Scientist: The target is a TNase-like domain-containing protein from Gammaproteobacteria: MSCAVFACVRPESETFGQVAVSQVVGIYDGDSITVTIDAWPGVIGQAIGVRVAGIDTPEIRAQCPQEKKRALAARLFTRRAVTQANSVTLMNIKRDKYFRLLADVCVDDRSLGALLVAQGLAVRYQGGKKISWCP

The starting nanobody, numbered sequentially along its chain, is: EVQLVESGGGVVQPGGSLRLSCAASGFTIDDYFMSWVRQAPGKGPEWVSSIIPDDDFTLYADSVKGRFTISRDNSKNTLYLQMNSLRPEDTALYYCAKEPLGPDDTGYSSQGTLVTVSS

Predicted structure:
């Protein structure tokens, strides 16, 4: 049986369940971090950006003081969550249009996105109109 | 000179309560995110709670939510942690921290007060 068109080796990344983060190298804001994944080829896994899937956090560069304070709180929360975790894992990984990953981020088996939402530091978001954090 | 001096630690039985205080000098606590952090023997630091300036927005670790309450008294420049329904796993050195808000801001942590929850 010859299926050369379908017999190309499918990349393992097509159906990734999860991958361990080797190092968190930076936190830009509550829903955006930079990580290194040693299990991946260096050109891909070194210092790659990750956007936390399915949520939106306030913007660091927001004009109104309330949104800026909430953005800083979200960034602080994310920093504490990832630095105290024994393990950080990415799940349901997709690429977005900015050469970064869109993923569920798990800190010690807890969803970072769900933690942020429970704290009032993020809202569920699927790509539509963003909410206002300002009065 | 920035200082954070905590008090209120001690030994308490399971189910009991303690109130920790953290008196600040050299800065105004209402200008900063203030946190409580704990470190159990042989373990790394665990963030417990934070309070955001100006609007009393509070954050809690899941392990303490519903049992612990962070608050501040700006007239006394003092941060508090009310700890209720204490469990043996709450045993730790508790300290307060002034959180850095940007790259040019230096954080500061107090030395800690021991809380032991034991029969």
């Amino acid at each position: 049986m010859s299926c050369a068109v379908f017999a190309c080796v499918r990349p393992e990344s097509e159906t990734f369940g999860q991958v361990a983060v080797s190092q968190v190298v930076g936190i830009y804001d509550g829903d955006s971090i930079t990580v290194t994944i040693d299990a991946w080829p260096g050109v891909i896994g070194q210092a790659i950006g990750v956007r936390v899937a399915g949520i939106d956090t306030p913007e660091i560069r927001a004009q109104c003081p309330q949104e800026k304070k909430r953005a800083l709180a979200a960034r602080l929360f994310t920093r504490r969550a990832v630095t105290q975790a024994n393990s950080v894992t990415l799940m349901n990984i997709k690429r977005d249009k900015y050469f970064r990953l869109l993923a569920d981020v798990c800190v010690d088996d807890r969803s970072l996105g769900a933690l942020l939402v429970a704290q009032g530091l993020a809202v569920r978001y699927q790509g539509g109109k963003k909410i206002s954090w300002c009065p | 000179e920035v200082q954070l001096v905590e008090s209120g630690g001690g030994v308490v039985q399971p189910g009991g309560s303690l109130r920790l205080s953290c008196a600040a000098s050299g800065f105004t606590i209402d200008d900063y995110f203030m946190s409580w952090v704990r470190q159990a023997p042989g373990k790394g630091p665990e963030w417990v709670s934070s309070i955001i300036p100006d609007d009393d927005f509070t954050l809690y670790a899941d392990s303490v939510k519903g049992r612990f309450t962070i608050s501040r008294d700006n007239s006394k420049n003092t941060l508090y942690l009310q700890m209720n329904s204490l469990r043996p796993e709450d045993t730790a050195l508790y300290y307060c921290a002034k959180e850095p808000l940007g790259p040019d801001d230096t954080g500061y942590s107090s030395q800690g007060t021991l809380v032991t929850v034991s029969s």

Colleague: Every structure and binding outcome we discuss is a computational prediction, not a measurement.

Scientist: Take isoleucine in place of the binder's Leu59, which rests against target Gln119 and Leu121. Which way does binding move?

Colleague: Predicted binding deteriorates, so the starting design remains the incumbent. No reliable pose emerges; branching nearer the backbone may fit this patch less well.

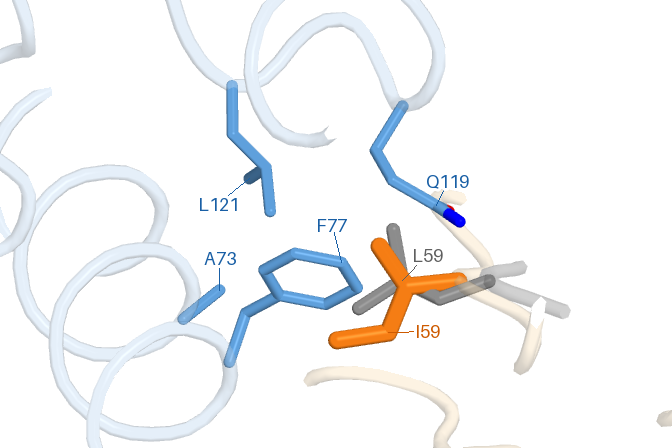
Isoleucine (orange) in place of Leu59 (gray), with target Ala73, Phe77, Gln119 and Leu121 in blue. These views use one predicted model apiece and draw its polar contacts as dashes; a bond that most other predictions lack is treated as absent in the text.

Scientist: Binder Glu99 touches target Leu76 and forms a salt bridge with Arg80. True or false: glutamine in its place would favor binding.

Colleague: False; it is predicted to disfavor binding strongly, and the pose is uncertain. Glutamine is similar in size but neutral, which suggests that the charge matters.

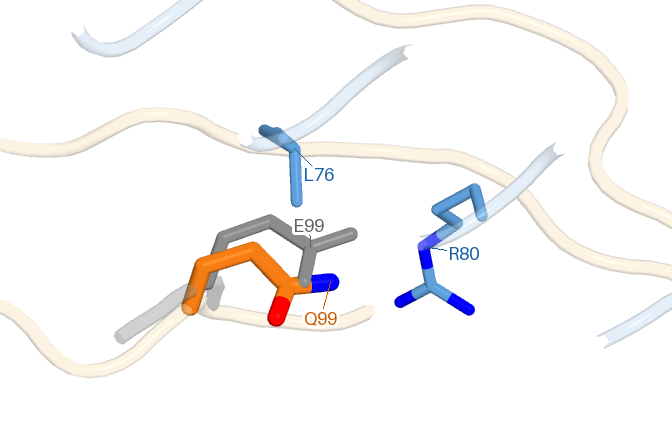
Glutamine in place of Glu99, overlaid on the incumbent's pose beside target Leu76 and Arg80.

Scientist: What do asparagine in place of Thr58 and phenylalanine in place of Leu59 do to the interaction? The binder's threonine has no steady partner, while its leucine meets target Gln119 and Leu121.

Colleague: They loosen the modelled interaction. There is no dependable pose, and this design alone cannot separate their effects.

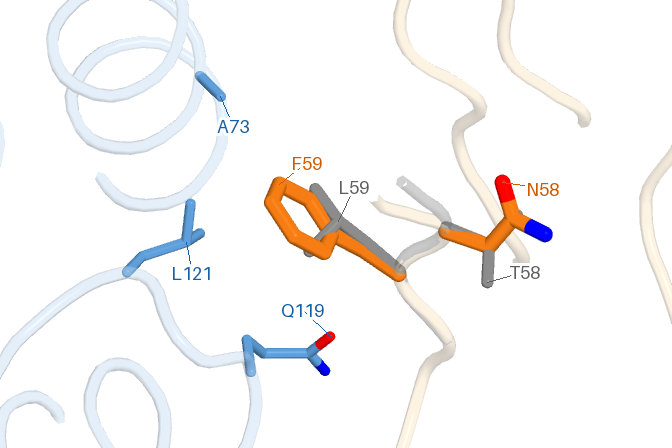
Asparagine in place of Thr58 and phenylalanine in place of Leu59, overlaid on the incumbent's pose near target Ala73, Gln119 and Leu121.

Scientist: Binder Asp55 makes no lasting target contact. Is the effect of tryptophan in its place on affinity positive, negative or null?

Colleague: Strongly negative in the prediction, with no trustworthy contacts to explain it. Added bulk or lost negative charge near a basic surface could be responsible.

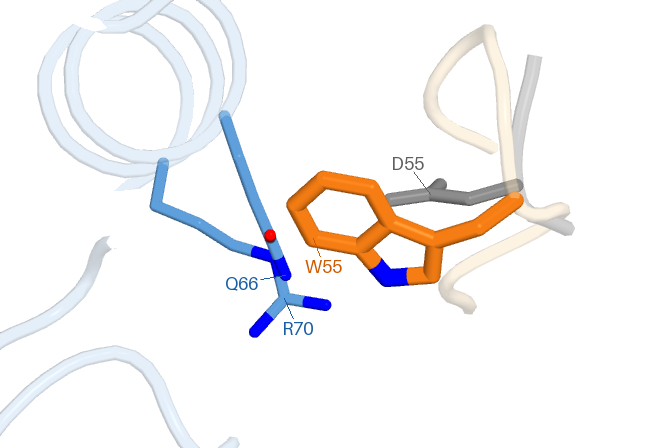
Tryptophan in place of Asp55, overlaid on the incumbent's pose near target Gln66 and Arg70.

Scientist: Which way does binding go with only phenylalanine in place of Leu59, the binder's contact with target Gln119 and Leu121?

Colleague: Computed binding deteriorates even without the mutation at 58, and the placement is unclear. Since isoleucine also loses ground, leucine's shape probably matters beyond its hydrophobicity.

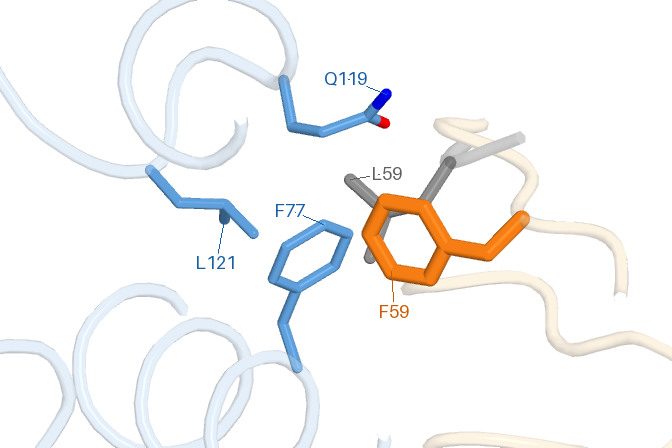
Phenylalanine in place of Leu59, with target Phe77, Gln119 and Leu121.

Scientist: Binder Ile52 lies against target Ala73. True or false: asparagine in its place would favor binding.

Colleague: False; it is expected to disfavor binding greatly. No convincing pose appears. Neutral asparagine may surrender the nonpolar contact while offering nothing in exchange.

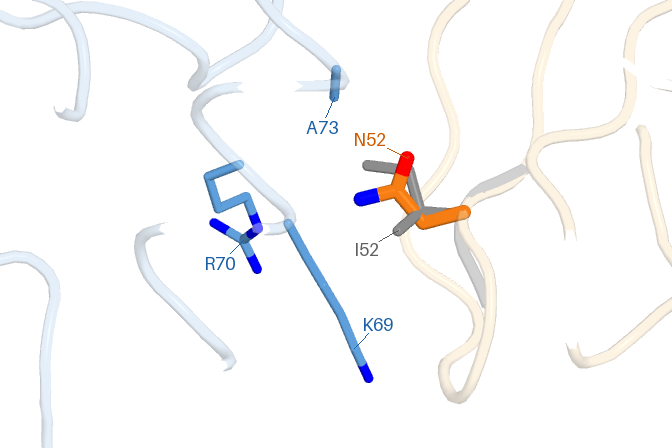
Asparagine in place of Ile52, overlaid on the incumbent's pose beside target Lys69, Arg70 and Ala73.

Scientist: Binder Phe33 covers Leu72, Ala73 and Leu76 on a target helix. What does valine in its place do to the interaction?

Colleague: It loosens the predicted interaction sharply, leaving the arrangement unresolved. Valine is probably too short to span that hydrophobic patch.

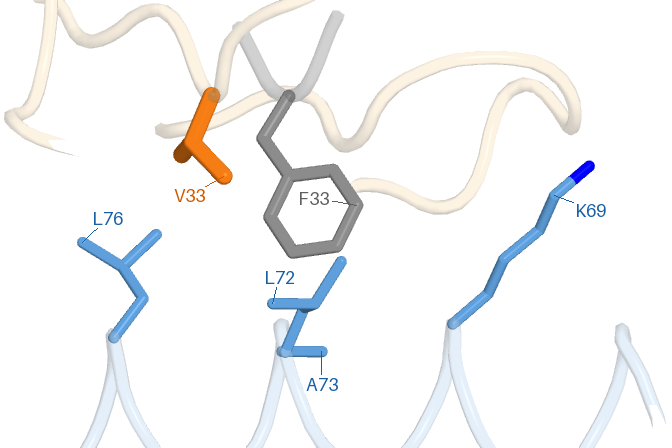
Valine in place of Phe33, with target Lys69, Leu72, Ala73 and Leu76.

Scientist: Now the binder gets aspartate in place of Ile52, which touches target Ala73, and glutamate in place of Gly107, which has no steady contact. Is the effect on affinity positive, negative or null?

Colleague: Positive, as modelled, and this becomes the incumbent. Binder Asp52 forms a salt bridge with target Lys69, and binder Glu107 with target Arg79 and Arg80. The binder's Ser50, Phe57 and Glu99 also gain contacts with target Leu76, Ala73 and Arg79, respectively, the last a salt bridge. Matching the helix's positive charges probably helps, though neither mutation can be credited alone.

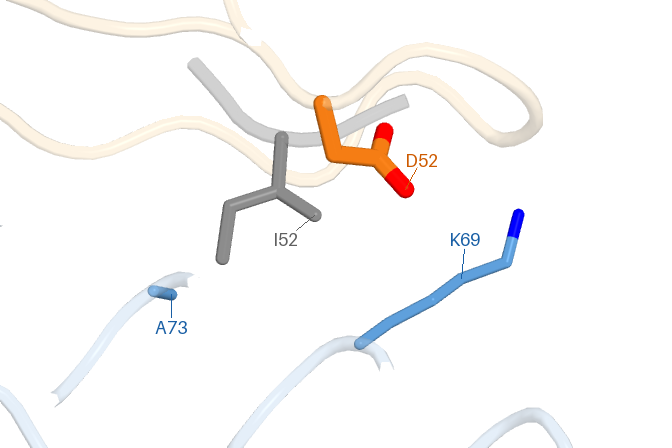
Aspartate in place of Ile52, with target Lys69 and Ala73.

Scientist: Binder Asp30 has no regular target partner. Which way does binding move with asparagine in its place?

Colleague: No directional change is predicted, so the incumbent keeps Asp30. The asparagine also lacks a partner, which may explain the indifference. A backbone hydrogen bond appears between binder Pro53 and target Lys69 without evident benefit.

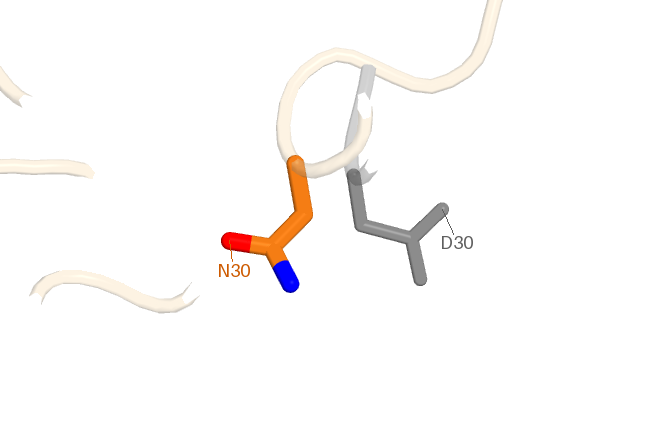
Asparagine in place of Asp30, with no target residue near enough to draw.

Scientist: Binder Asp52 pairs with target Lys69, and binder Glu107 with target Arg79 and Arg80. True or false: arginine in place of each would favor binding.

Colleague: False; together they heavily disfavor predicted binding, and no credible pose remains. Repulsion from those basic residues is the likely cause, though each mutation's share is unknown.

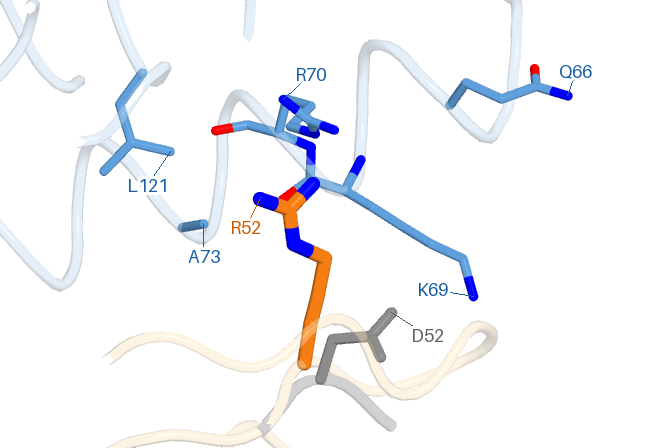
Arginine in place of Asp52, overlaid on the incumbent's pose near target Lys69, Arg70 and Ala73.

Scientist: What happens to the interaction with tryptophan in place of binder Ser50 and phenylalanine in place of Leu59? The old residues touch target Leu76 and Leu121, respectively.

Colleague: The computed interaction loosens greatly, with no settled pose. Crowding is plausible, but phenylalanine is already unfavorable in the starting design, so the tryptophan cannot be singled out.

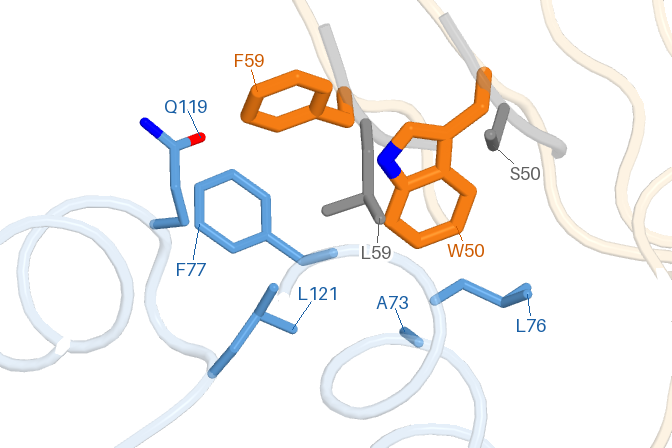
Tryptophan in place of Ser50 and phenylalanine in place of Leu59, with target Leu76, Phe77 and Leu121.

Scientist: And just tyrosine in place of binder Ser50, against target Leu76: is the effect positive, negative or null?

Colleague: Markedly negative for predicted affinity. Its contacts cannot be assigned, but I infer that a ring has too little room where serine fits.

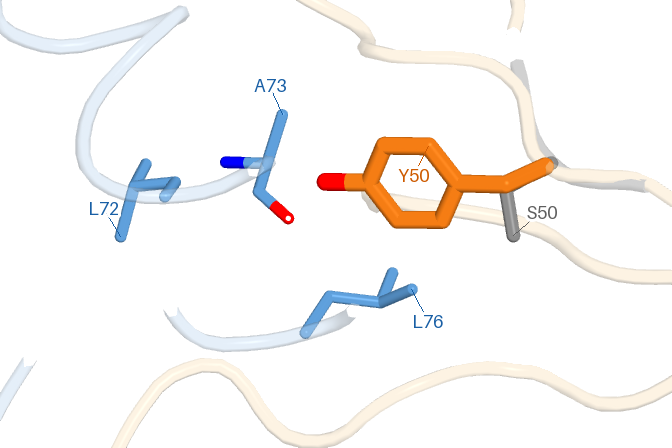
Tyrosine in place of Ser50, overlaid on the incumbent's pose beside target Leu72, Ala73 and Leu76.

Scientist: Binder Ser35 only grazes target Leu76 and Arg80. Which direction does binding take with valine in its place?

Colleague: Modelled binding deteriorates steeply, and the pose is doubtful. Such faint contacts do not explain this; serine's small size or hydroxyl may support the binder's own surface.

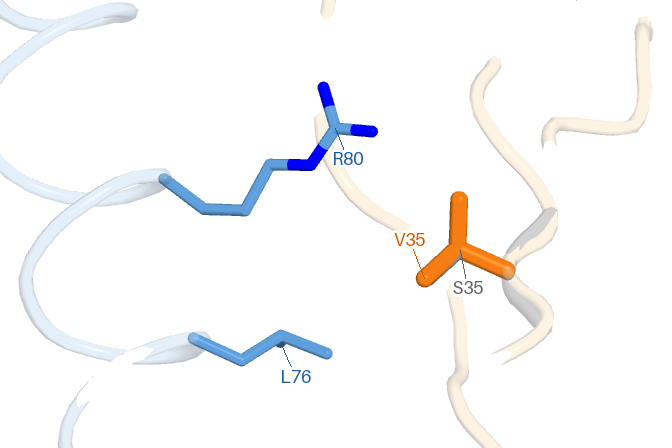
Valine in place of Ser35, overlaid on the incumbent's pose near target Leu76 and Arg80.

Scientist: True or false: tryptophan in place of that same Ser35, skimming target Leu76 and Arg80, would favor binding.

Colleague: False; it is predicted to disfavor binding severely. The binder adopts a different pose, with the tryptophan against target Val25, Thr34 and Ala47. The original interface presumably cannot accommodate it.

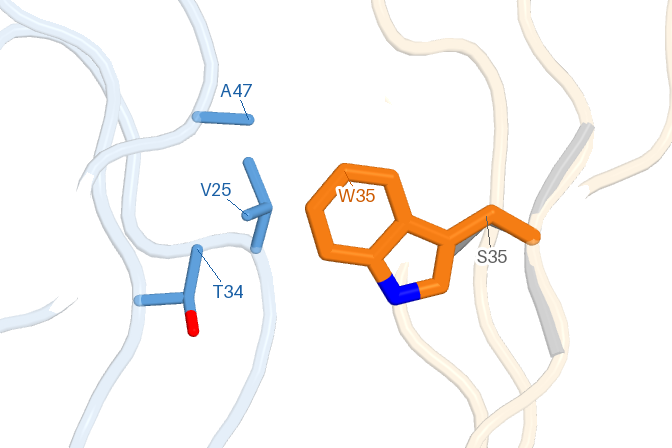
Tryptophan in place of Ser35, with the incumbent overlaid on the new pose near target Val25, Thr34 and Ala47.

Scientist: Binder Ile29 has no consistent target contact. What does phenylalanine in its place do to the interaction?

Colleague: It tightens the predicted interaction and joins the incumbent. Phenylalanine makes no steady target contact either, so contacts give no explanation. It might brace its own loop.

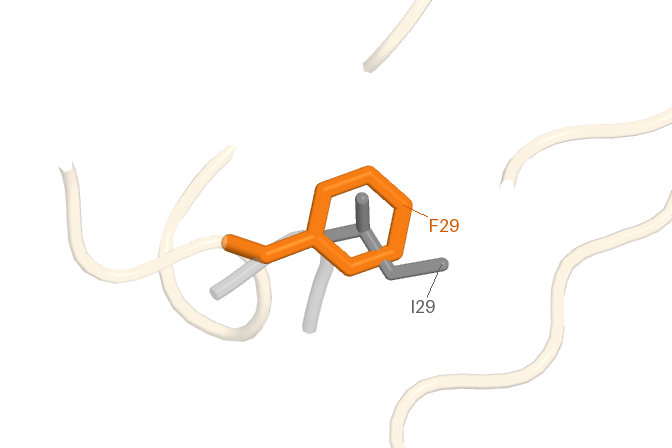
Phenylalanine in place of Ile29, with no target residue near enough to draw.

Scientist: Binder Phe57 sits against target Arg70, Ala73 and Leu121. Is the effect of isoleucine in its place positive, negative or null?

Colleague: Positive for computed affinity, so the mutation is kept. Isoleucine retains target Arg70 and Ala73 and exchanges Leu121 for Lys69. The smaller hydrophobic side chain may sit more snugly on the helix.

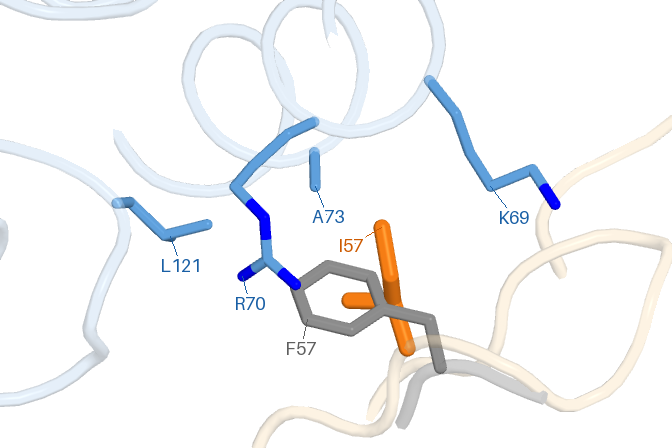
Isoleucine in place of Phe57, with target Lys69, Arg70, Ala73 and Leu121.

Scientist: Which design is best overall?

Colleague: The one carrying Phe29, Asp52, Ile57 and Glu107. Its predicted binding is far better than at the start, and its interface is modelled with confidence. Its sequence is: EVQLVESGGGVVQPGGSLRLSCAASGFTFDDYFMSWVRQAPGKGPEWVSSIDPDDDITLYADSVKGRFTISRDNSKNTLYLQMNSLRPEDTALYYCAKEPLGPDDTEYSSQGTLVTVSS

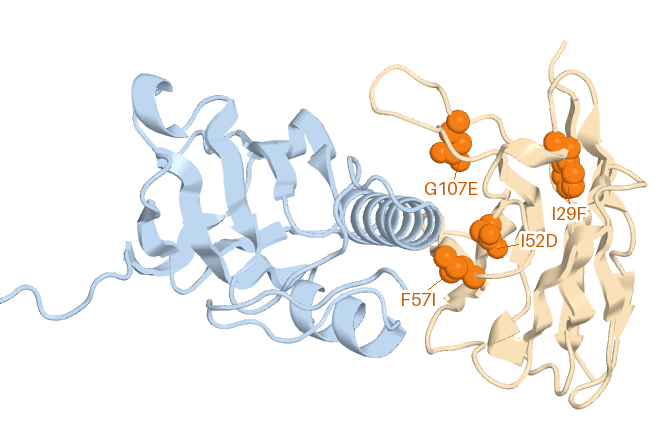
The final complex, with the target pale blue, the binder pale orange and the mutated side chains as orange spheres.

Scientist: What does this target want from a binder?

Colleague: The predictions favor a close-fitting hydrophobic center flanked by acids. The binder's aromatic Phe33 covers target Leu72, Ala73 and Leu76, while its Trp47, never varied here, meets target Phe77 and Arg80. Isoleucine suits binder position 57, and leucine suits 59, against target Leu121.

On one flank, binder Asp52, Asp54 and Asp56 pair with target Lys69. On the other, binder Glu99 and Glu107 pair with target Arg79 and Arg80. Backbone hydrogen bonds link binder Trp47, Tyr60 and Leu101 to target Gln84, Gln119 and Arg75, respectively.

The predictions also favor keeping small serines at binder positions 35 and 50 and, for less clear reasons, phenylalanine at 29. They argue against shrinking Phe33, reshaping Leu59, neutralizing Glu99, putting asparagine at 52 or tryptophan at 55, and making 52 and 107 both positive.